Client: My target is a bacterial methylated-DNA--protein-cysteine methyltransferase: MKYTRKYNSPIGLLTLASDGDSLTGLWIEGQAYFPKIDQTVLKKDDLPIFHETISWLETYFQGENPGFIPPISLKGTEFRKQVWNVLAEIPYGELITYGEIARQVSQNKNGKYVSPRAVGGAVGHNPISIIIPCHRVIGVDNRLTGYAGGLDVKIKLLEYEKIDSSRYRR

The starting nanobody is: QLQLVESGGGLVQAGGSMRLSCAASGSLAKYQAGWHRQAPGKQRELVAAIGGDSTYYDDSVKGRFTISRDNTKNTVYLQMNSLKVEDTAVYYCARYEFRALITNFYWGQGTQVTVSS

The two are predicted to dock like this:
């Protein structure tokens, strides 16, 4: 990442990161796995990619599906990227389980076993909160399980997408 | 290799209208596409984008510019109304390909728009 910007949102302070052209990070203040930001990273509020991302966020927090995805460039292990690719395809307002993600990643690895626990680790390391929708992943028996930003934030995000969070277990 | 060719630029009086076209040598149907502009001495900025059923507009052009596309002609349009001197820039068409968590940009060569007072 070369640039960052802060953004006040209904779920708290967000940090956006970019390489100049593409979004490389979006983190919630206080979340698990919040990165250490190198001293060489510049604060730059007026980058076009940050305006695009904020417009996406404003639409999302109005309770609408934004549709347009800002340009993204993510780095990670091969396994993490396989998991994040599955996350990126989860439709707005829909949920899937860690087990279903493991099944899809296994199919992409010619049937090699993929542990749902390992999937949970990769889901938690999602570097672009909300836009890569790790909040749409639940455990078996409608268990919310966890979220890098905390279960209260996960519940708020699900409610913005019109999911009745009272049907799911903490 | 995907090629994007912009047309429709030129000189126009402030308050006037102009329509830009971007013809793609390949399909646009499954991709996001957009118009960017670069004024002299400025960074290139996104003006408008279209993907699926959604559109995006920069605040400086909302209500004045409309992006559209014709997937049967592989063409993206930018209708520009109520033009201002500050809209003067080179306008670039782009197709965005999101694959393997990376958005790749494919750019046209640009078309000059000059708005005179």
């Amino acid at each position: 990442m070369k640039y960052t910007r802060k953004y006040n949102s209904p779920i708290g302070l967000l940090t956006l990161a970019s390489d100049g052209d593409s979004l490389t990070g979006l983190w919630i203040e206080g979340q698990a796995y919040f990165p250490k930001i190198d001293q060489t990273v510049l604060k730059k509020d007026d980058l076009p990619i940050f305006h695009e991302t904020i417009s996406w966020l404003e639409t999302y927090f109005q309770g609408e599906n934004p549709g347009f995805i800002p340009p993204i460039s993510l780095k990670g292990t091969e396994f993490r990227k396989q998991v994040w690719n599955v996350l990126a395809e989860i439709p707005y307002g829909e949920l899937i389980t860690y087990g279903e993600i493991a099944r899809q990643v296994s199919q992409n690895k010619n049937g090699k076993y993929v542990s749902p626990r390992a999937v949970g680790g990769a889901v938690g390391h999602n570097p672009i909160s909300i836009i890569i929708p790790c909040h749409r992943v639940i455990g078996v028996d409608n268990r919310l399980t966890g979220y890098a930003g905390g279960l209260d934030v996960k519940i708020k995000l699900l409610e913005y997408e019109k999911i009745d969070s009272s049907r799911y277990r903490r | 290799q995907l090629q994007l060719v912009e047309s429709g630029g030129g000189l126009v009086q402030a308050g006037g209208s102009m329509r830009l076209s971007c013809a793609a040598s390949g399909s646009l149907a499954k991709y996001q596409a957009g118009w960017h502009r670069q004024a002299p001495g400025k960074q290139r900025e996104l003006v408008a984008a279209i993907g699926g059923d959604s559109t995006y507009y920069d605040d400086s052009v909302k209500g004045r510019f409309t992006i559209s596309r014709d997937n049967t002609k592989n063409t993206v349009y930018l209708q520009m109304n109520s033009l201002k001197v500050e809209d003067t820039a080179v306008y670039y068409c782009a197709r965005y390909e999101f694959r393997a968590l990376i958005t790749n940009f494919y750019w046209g060569q640009g078309t000059q728009v000059t708005v005179s007072s």

Where do they meet?

Consultant: The structures and outcomes here are all computed predictions, with no experimental check. Numbering runs sequentially along each chain.

The site centres on the target's loop and strand from G67 to L74. Binder residues Q32, L46, A49 and Y96 surround target F68. In CDR3, T103 and F105 rest on target P71, while L101 reaches target L74 and the helix bearing K81, W84 and N85. On the other flank, the framework and CDR2 meet target helical residues P48, E52 and S55.

Client: What does F105Y do in CDR3?

Consultant: This mutant is a poorer predicted binder than the start, so F105 stays. Phenylalanine lies against target P71, whereas with tyrosine the binder cannot be placed reliably. The added hydroxyl may be hard to accommodate beside the proline.

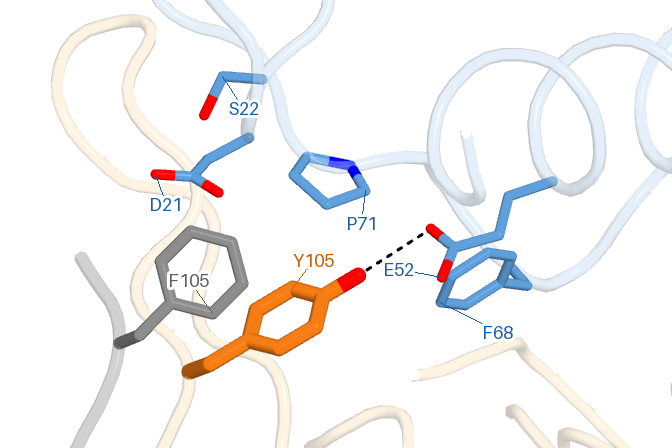
Binder edit F105Y, with the old side chain gray, the new one orange and target residues, including F68 and P71, blue. Each close-up shows one of several predicted models, with close polar atoms joined by dashes; a bond that most other predictions lack is treated as absent in the text.

Client: And Y56H, in CDR2?

Consultant: It makes a better predicted binder and becomes the best design so far. Tyrosine contacts target S55, and histidine keeps that contact while adding target F68. The smaller polar ring probably fits more easily between helix and loop.

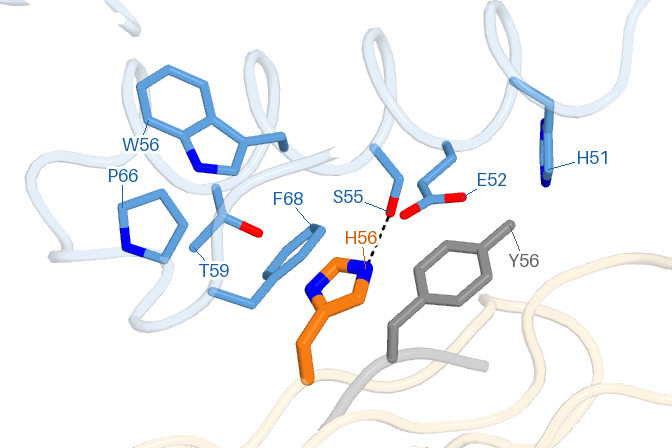
Binder edit Y56H near target S55, T59 and F68.

Client: With H56 in place, what about T103Q?

Consultant: That is a far poorer predicted binder, and the edit is dropped. Binder T103 sits against target P71 and hydrogen-bonds to the backbone of target I72 through both its backbone and its side chain. The mutant has no dependable pose. Glutamine's polar end probably reaches too far to replace threonine's hydroxyl.

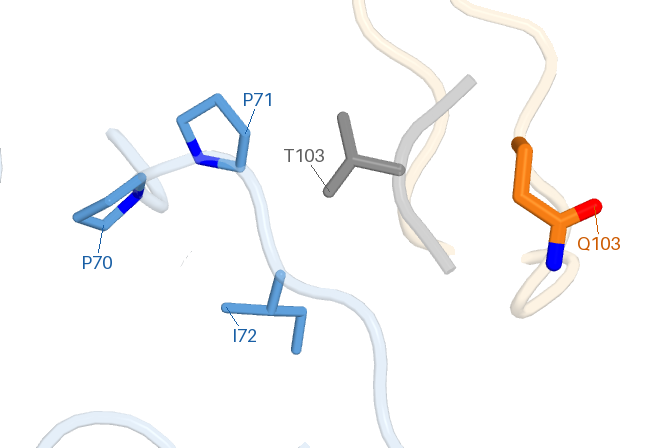
Binder edit T103Q, laid onto the earlier design's pose, beside target P70, P71 and I72.

Client: How does F105L fare?

Consultant: The result is a far better predicted binder, so L105 joins H56 in the best design so far. Leucine keeps the contact with target P71, and binder Y96 now meets that proline too. A smaller nonpolar side chain may let its neighbour settle closer.

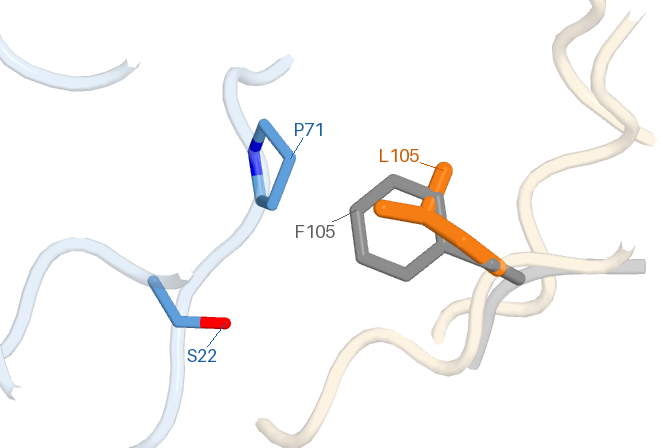
Binder edit F105L beside target S22 and P71.

Client: What happens with Q32V, in CDR1?

Consultant: It gives a much poorer predicted binder, and Q32 remains. Glutamine lies along target F68 and hydrogen-bonds to the backbone of target I69. With valine, the binder's placement is uncertain. Valine is shorter and has no amide, so losing that bond is a plausible cause.

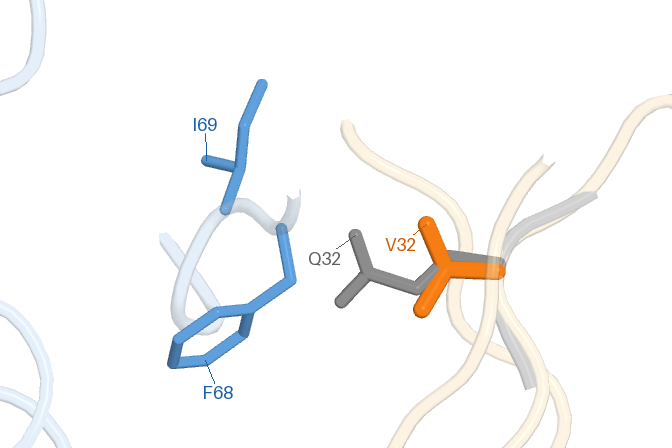
Binder edit Q32V, overlaid on the earlier design's pose, with target F68 and I69.

Client: And F98L, in CDR3?

Consultant: This one is a better predicted binder and is carried forward. At this stage binder F98 contacts target I72 and A88, while leucine contacts only I72. The gain comes despite less contact, perhaps because leucine fits more comfortably against the isoleucine.

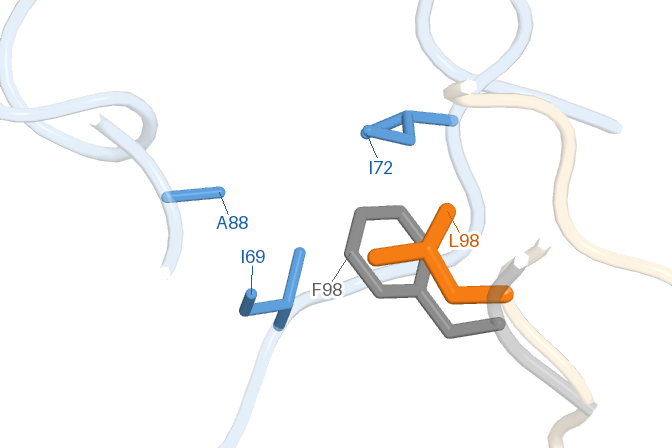
Binder edit F98L among target I69, I72 and A88.

Client: What does leucine do nearby, as Y96L?

Consultant: The mutant is a far poorer predicted binder than the best design so far, which keeps Y96. Leucine retains tyrosine's contact with target P71 and adds target I69, but framework Q43 loses a hydrogen bond to the backbone of target D46. That distant loss suggests the tyrosine helps set the whole binder's angle.

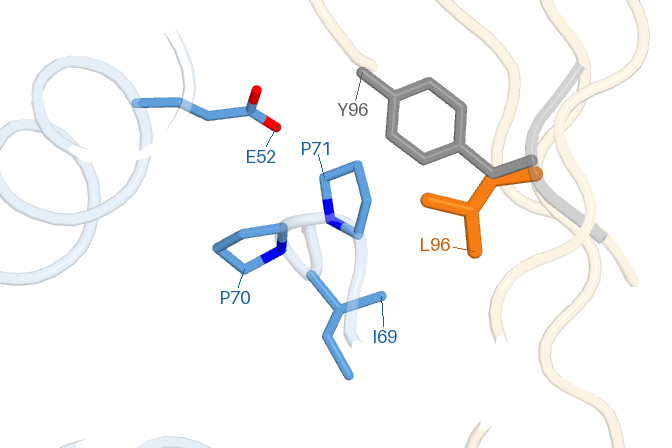
Binder edit Y96L with target E52, I69 and P71.

Client: How about S54T, in CDR2?

Consultant: Predicted binding is about the same, so S54 stays. Serine and threonine both rest against target G67, and the extra methyl group finds no new partner.

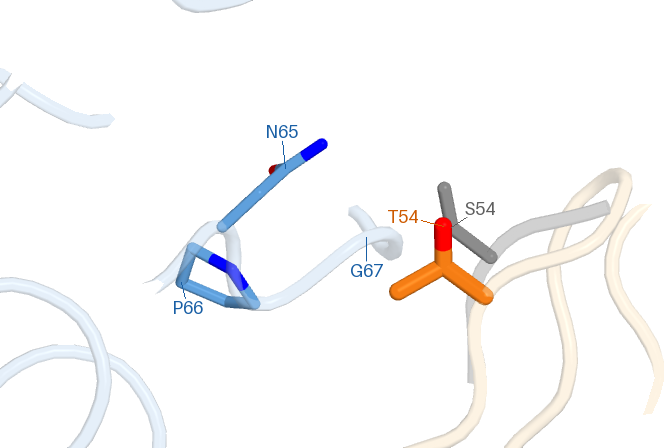
Binder edit S54T beside target N65, P66 and G67.

Client: What if L98F and A100L come together?

Consultant: They make a much poorer predicted binder, and neither is kept. The restored F98 meets target I69 in place of I72. Binder position 100 trades a faint touch on target N85 for one on K81. Binder L101 picks up target I72, but binder Q43 loses its bond to target D46. Undoing the earlier leucine edit may contribute, though this pair cannot separate the effects.

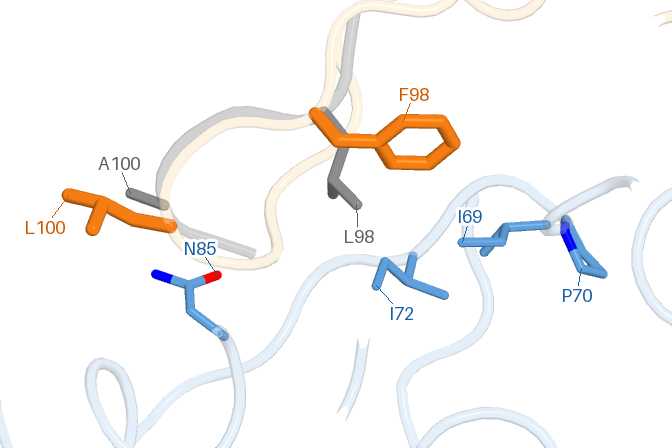
Binder edits L98F and A100L with target I69, I72 and N85.

Client: What comes of adding a charge with Y96R?

Consultant: A poorer predicted binder results, so tyrosine stays. Arginine still contacts target P71 and forms a salt bridge with target E52. However, binder L46 and A49 both leave target F68, and binder Q43 loses its bond to target D46. The salt bridge apparently cannot make up for the disturbed packing.

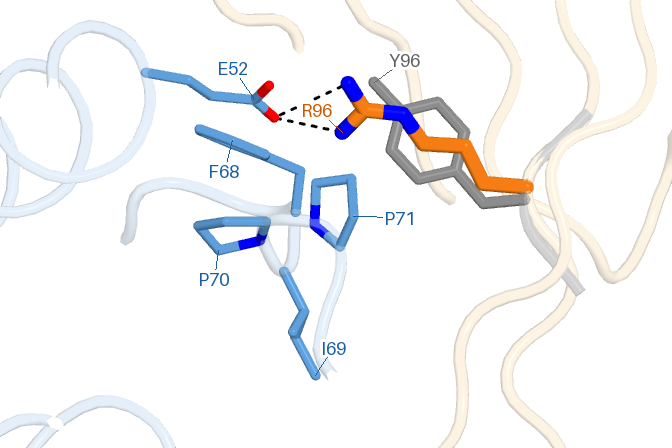
Binder edit Y96R near target E52, F68 and P71.

Client: And G51F, in CDR2?

Consultant: It is a far poorer predicted binder and is set aside. Glycine grazes target G67, and phenylalanine only grazes G67 and I69. Meanwhile, binder Q43, E45 and A49 lose their contacts with target D46, P48 and F68 respectively. The rigid ring may shift the binder while offering little packing in return.

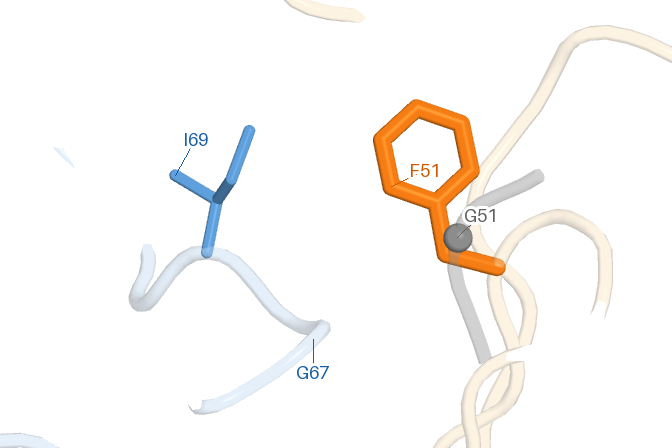
Binder edit G51F beside target G67 and I69.

Client: What about G51K together with A100N?

Consultant: The pair yields a better predicted binder, and both edits enter the best design so far. Binder K51 brushes target G67, as glycine does, and also I69. In CDR3, asparagine turns alanine's slight contact with target N85 into a hydrogen bond. That is the clearest structural change, but neither edit can take the credit alone.

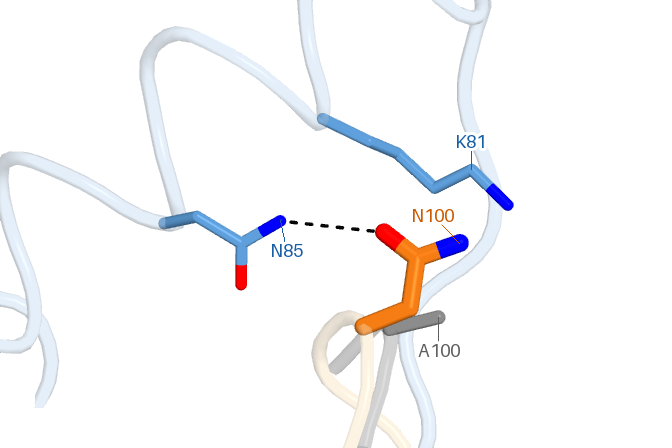
Binder edit A100N with target K81 and N85.

Client: From there, what does N100D do?

Consultant: It is an equally good predicted binder, more or less, and N100 is retained. Aspartate gives up the hydrogen bond to target N85 and only skims K81 and N85. Its negative charge near the target lysine might compensate, although no salt bridge appears.

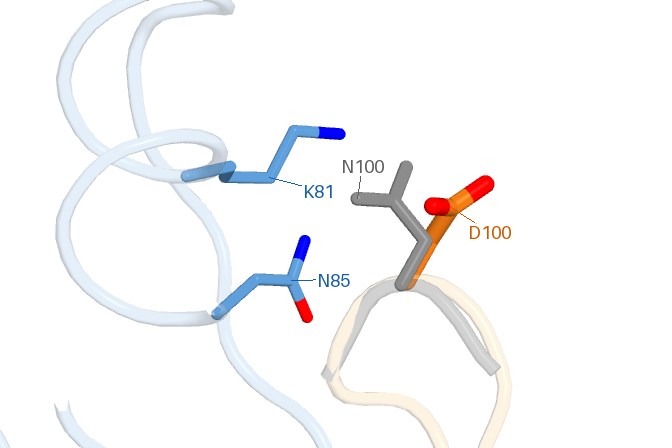
Binder edit N100D near target K81 and N85.

Client: How do H56F and N100L fare together?

Consultant: This mutant is a poorer predicted binder, so both edits are dropped. By now binder H56 hydrogen-bonds to target S55. Phenylalanine keeps the packing against target S55 and F68 but cannot make that bond. Binder L100 likewise loses the bond to target N85 and scarcely reaches K81. Either polar loss, or both, could be responsible.

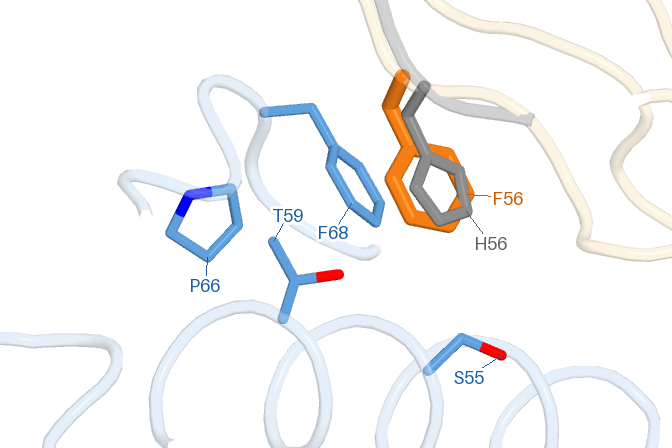
Binder edit H56F with target S55, T59, P66 and F68.

Client: And N100S on its own?

Consultant: Serine makes a poorer predicted binder, leaving N100 in place. The hydrogen bond to target N85 gives way to glancing contacts with K81 and N85. Aspartate loses that bond without a penalty, so the bond cannot be the whole explanation. Serine may suffer from having neither asparagine's reach nor aspartate's charge.

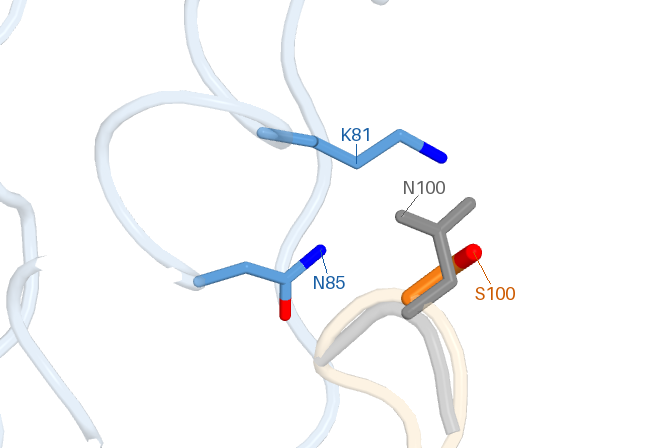
Binder edit N100S beside target K81 and N85.

Client: What about its neighbour, with L101F?

Consultant: Predicted binding hardly changes, and L101 stays. Phenylalanine preserves the backbone hydrogen bond with target L74 and the packing against L74, K81, W84 and N85, and adds target I72, A88 and I132. Binder N100 exchanges its bond to target N85 for a backbone hydrogen bond to target K81. There seems to be room for a ring, but the wider contact brings no net gain.

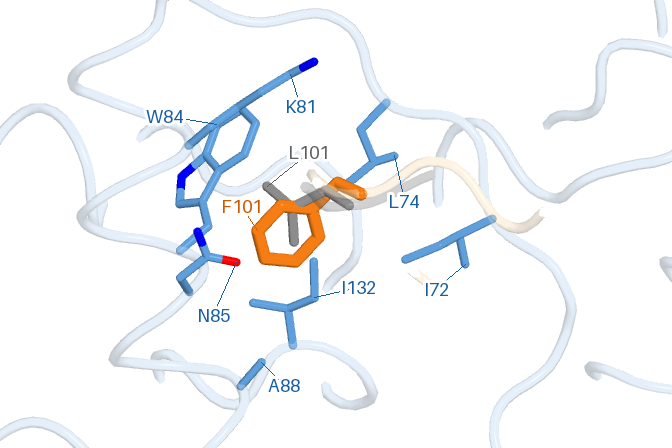
Binder edit L101F among target L74, W84, A88 and I132.

Client: How does K51R compare?

Consultant: It is neither a better nor a poorer predicted binder, so K51 remains. Arginine rests against target I69, where lysine only brushes G67 and I69. Both are flexible and positively charged, which may explain why they are tolerated where phenylalanine is not.

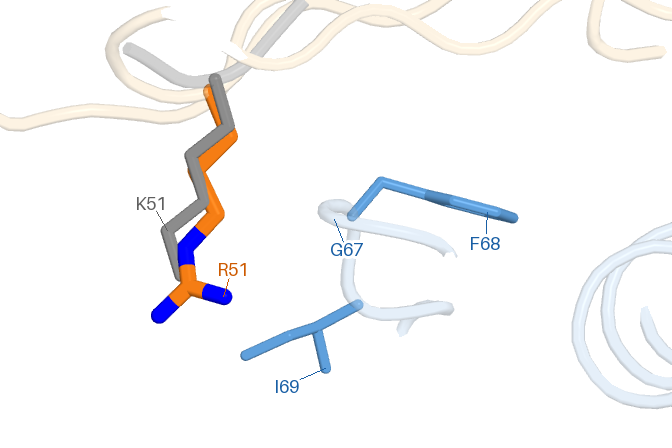
Binder edit K51R with target G67, F68 and I69.

Client: And Q32Y combined with L98W?

Consultant: That is a far poorer predicted binder, and neither edit is adopted. Beforehand, binder Q32 engages target F68 and the I69 backbone, and binder L98 lies against target I72. The mutant gives no trustworthy arrangement to compare. Losing the amide and crowding the site with large rings are both possible causes.

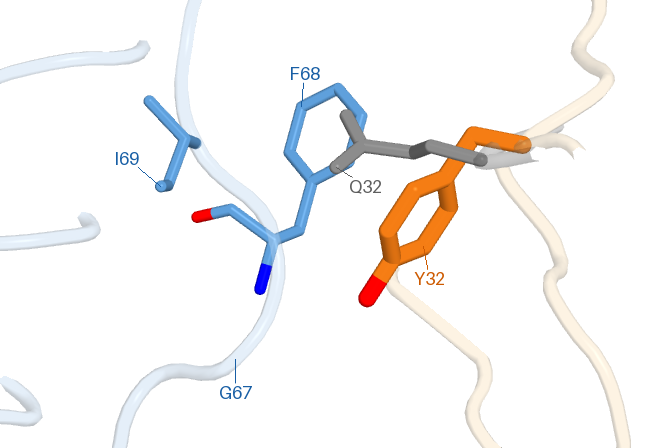
Binder edit Q32Y beside target G67, F68 and I69.

Client: Which design comes out best overall?

Consultant: The one carrying G51K, Y56H, F98L, A100N and F105L. It is a far better predicted binder than the start, with a confidently modelled interface. Its sequence is: QLQLVESGGGLVQAGGSMRLSCAASGSLAKYQAGWHRQAPGKQRELVAAIKGDSTHYDDSVKGRFTISRDNTKNTVYLQMNSLKVEDTAVYYCARYELRNLITNLYWGQGTQVTVSS

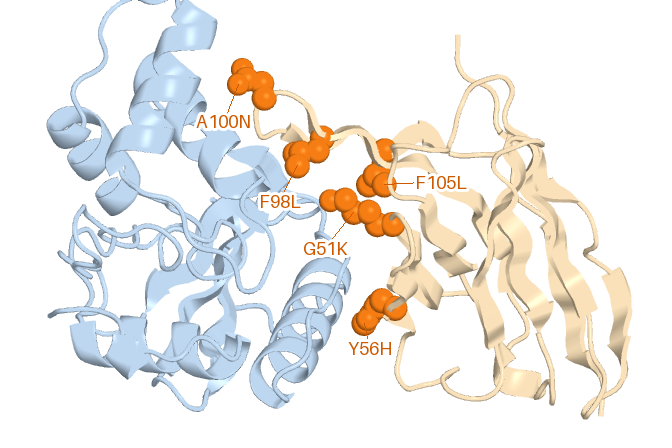
The final complex, with the target pale blue, the binder pale orange and side chains that differ from the start as orange spheres.

Client: So what does this target want from a binder?

Consultant: The predictions favor hydrogen bonds to the target's exposed backbone, from binder Q32 to I69, T103 to I72 and L101 to L74. Glutamine at 32 and threonine at 103 are worth preserving, while 101 accepts leucine or phenylalanine. Around those bonds, they favor binder leucines at 98 and 105, against target I72 and P71, and tyrosine at 96.

Toward the flanking helices, they favor polar side chains: histidine at binder position 56, by target S55 and F68, and asparagine or aspartate at 100, by target K81 and N85. Binder position 51 accepts lysine or arginine, and 54 serine or threonine.

They disfavor aromatic rings at binder positions 51, 98 and 105, serine at 100, and edits that gain a local contact while loosening the hold on target F68 or the framework's contacts near target D46 and P48.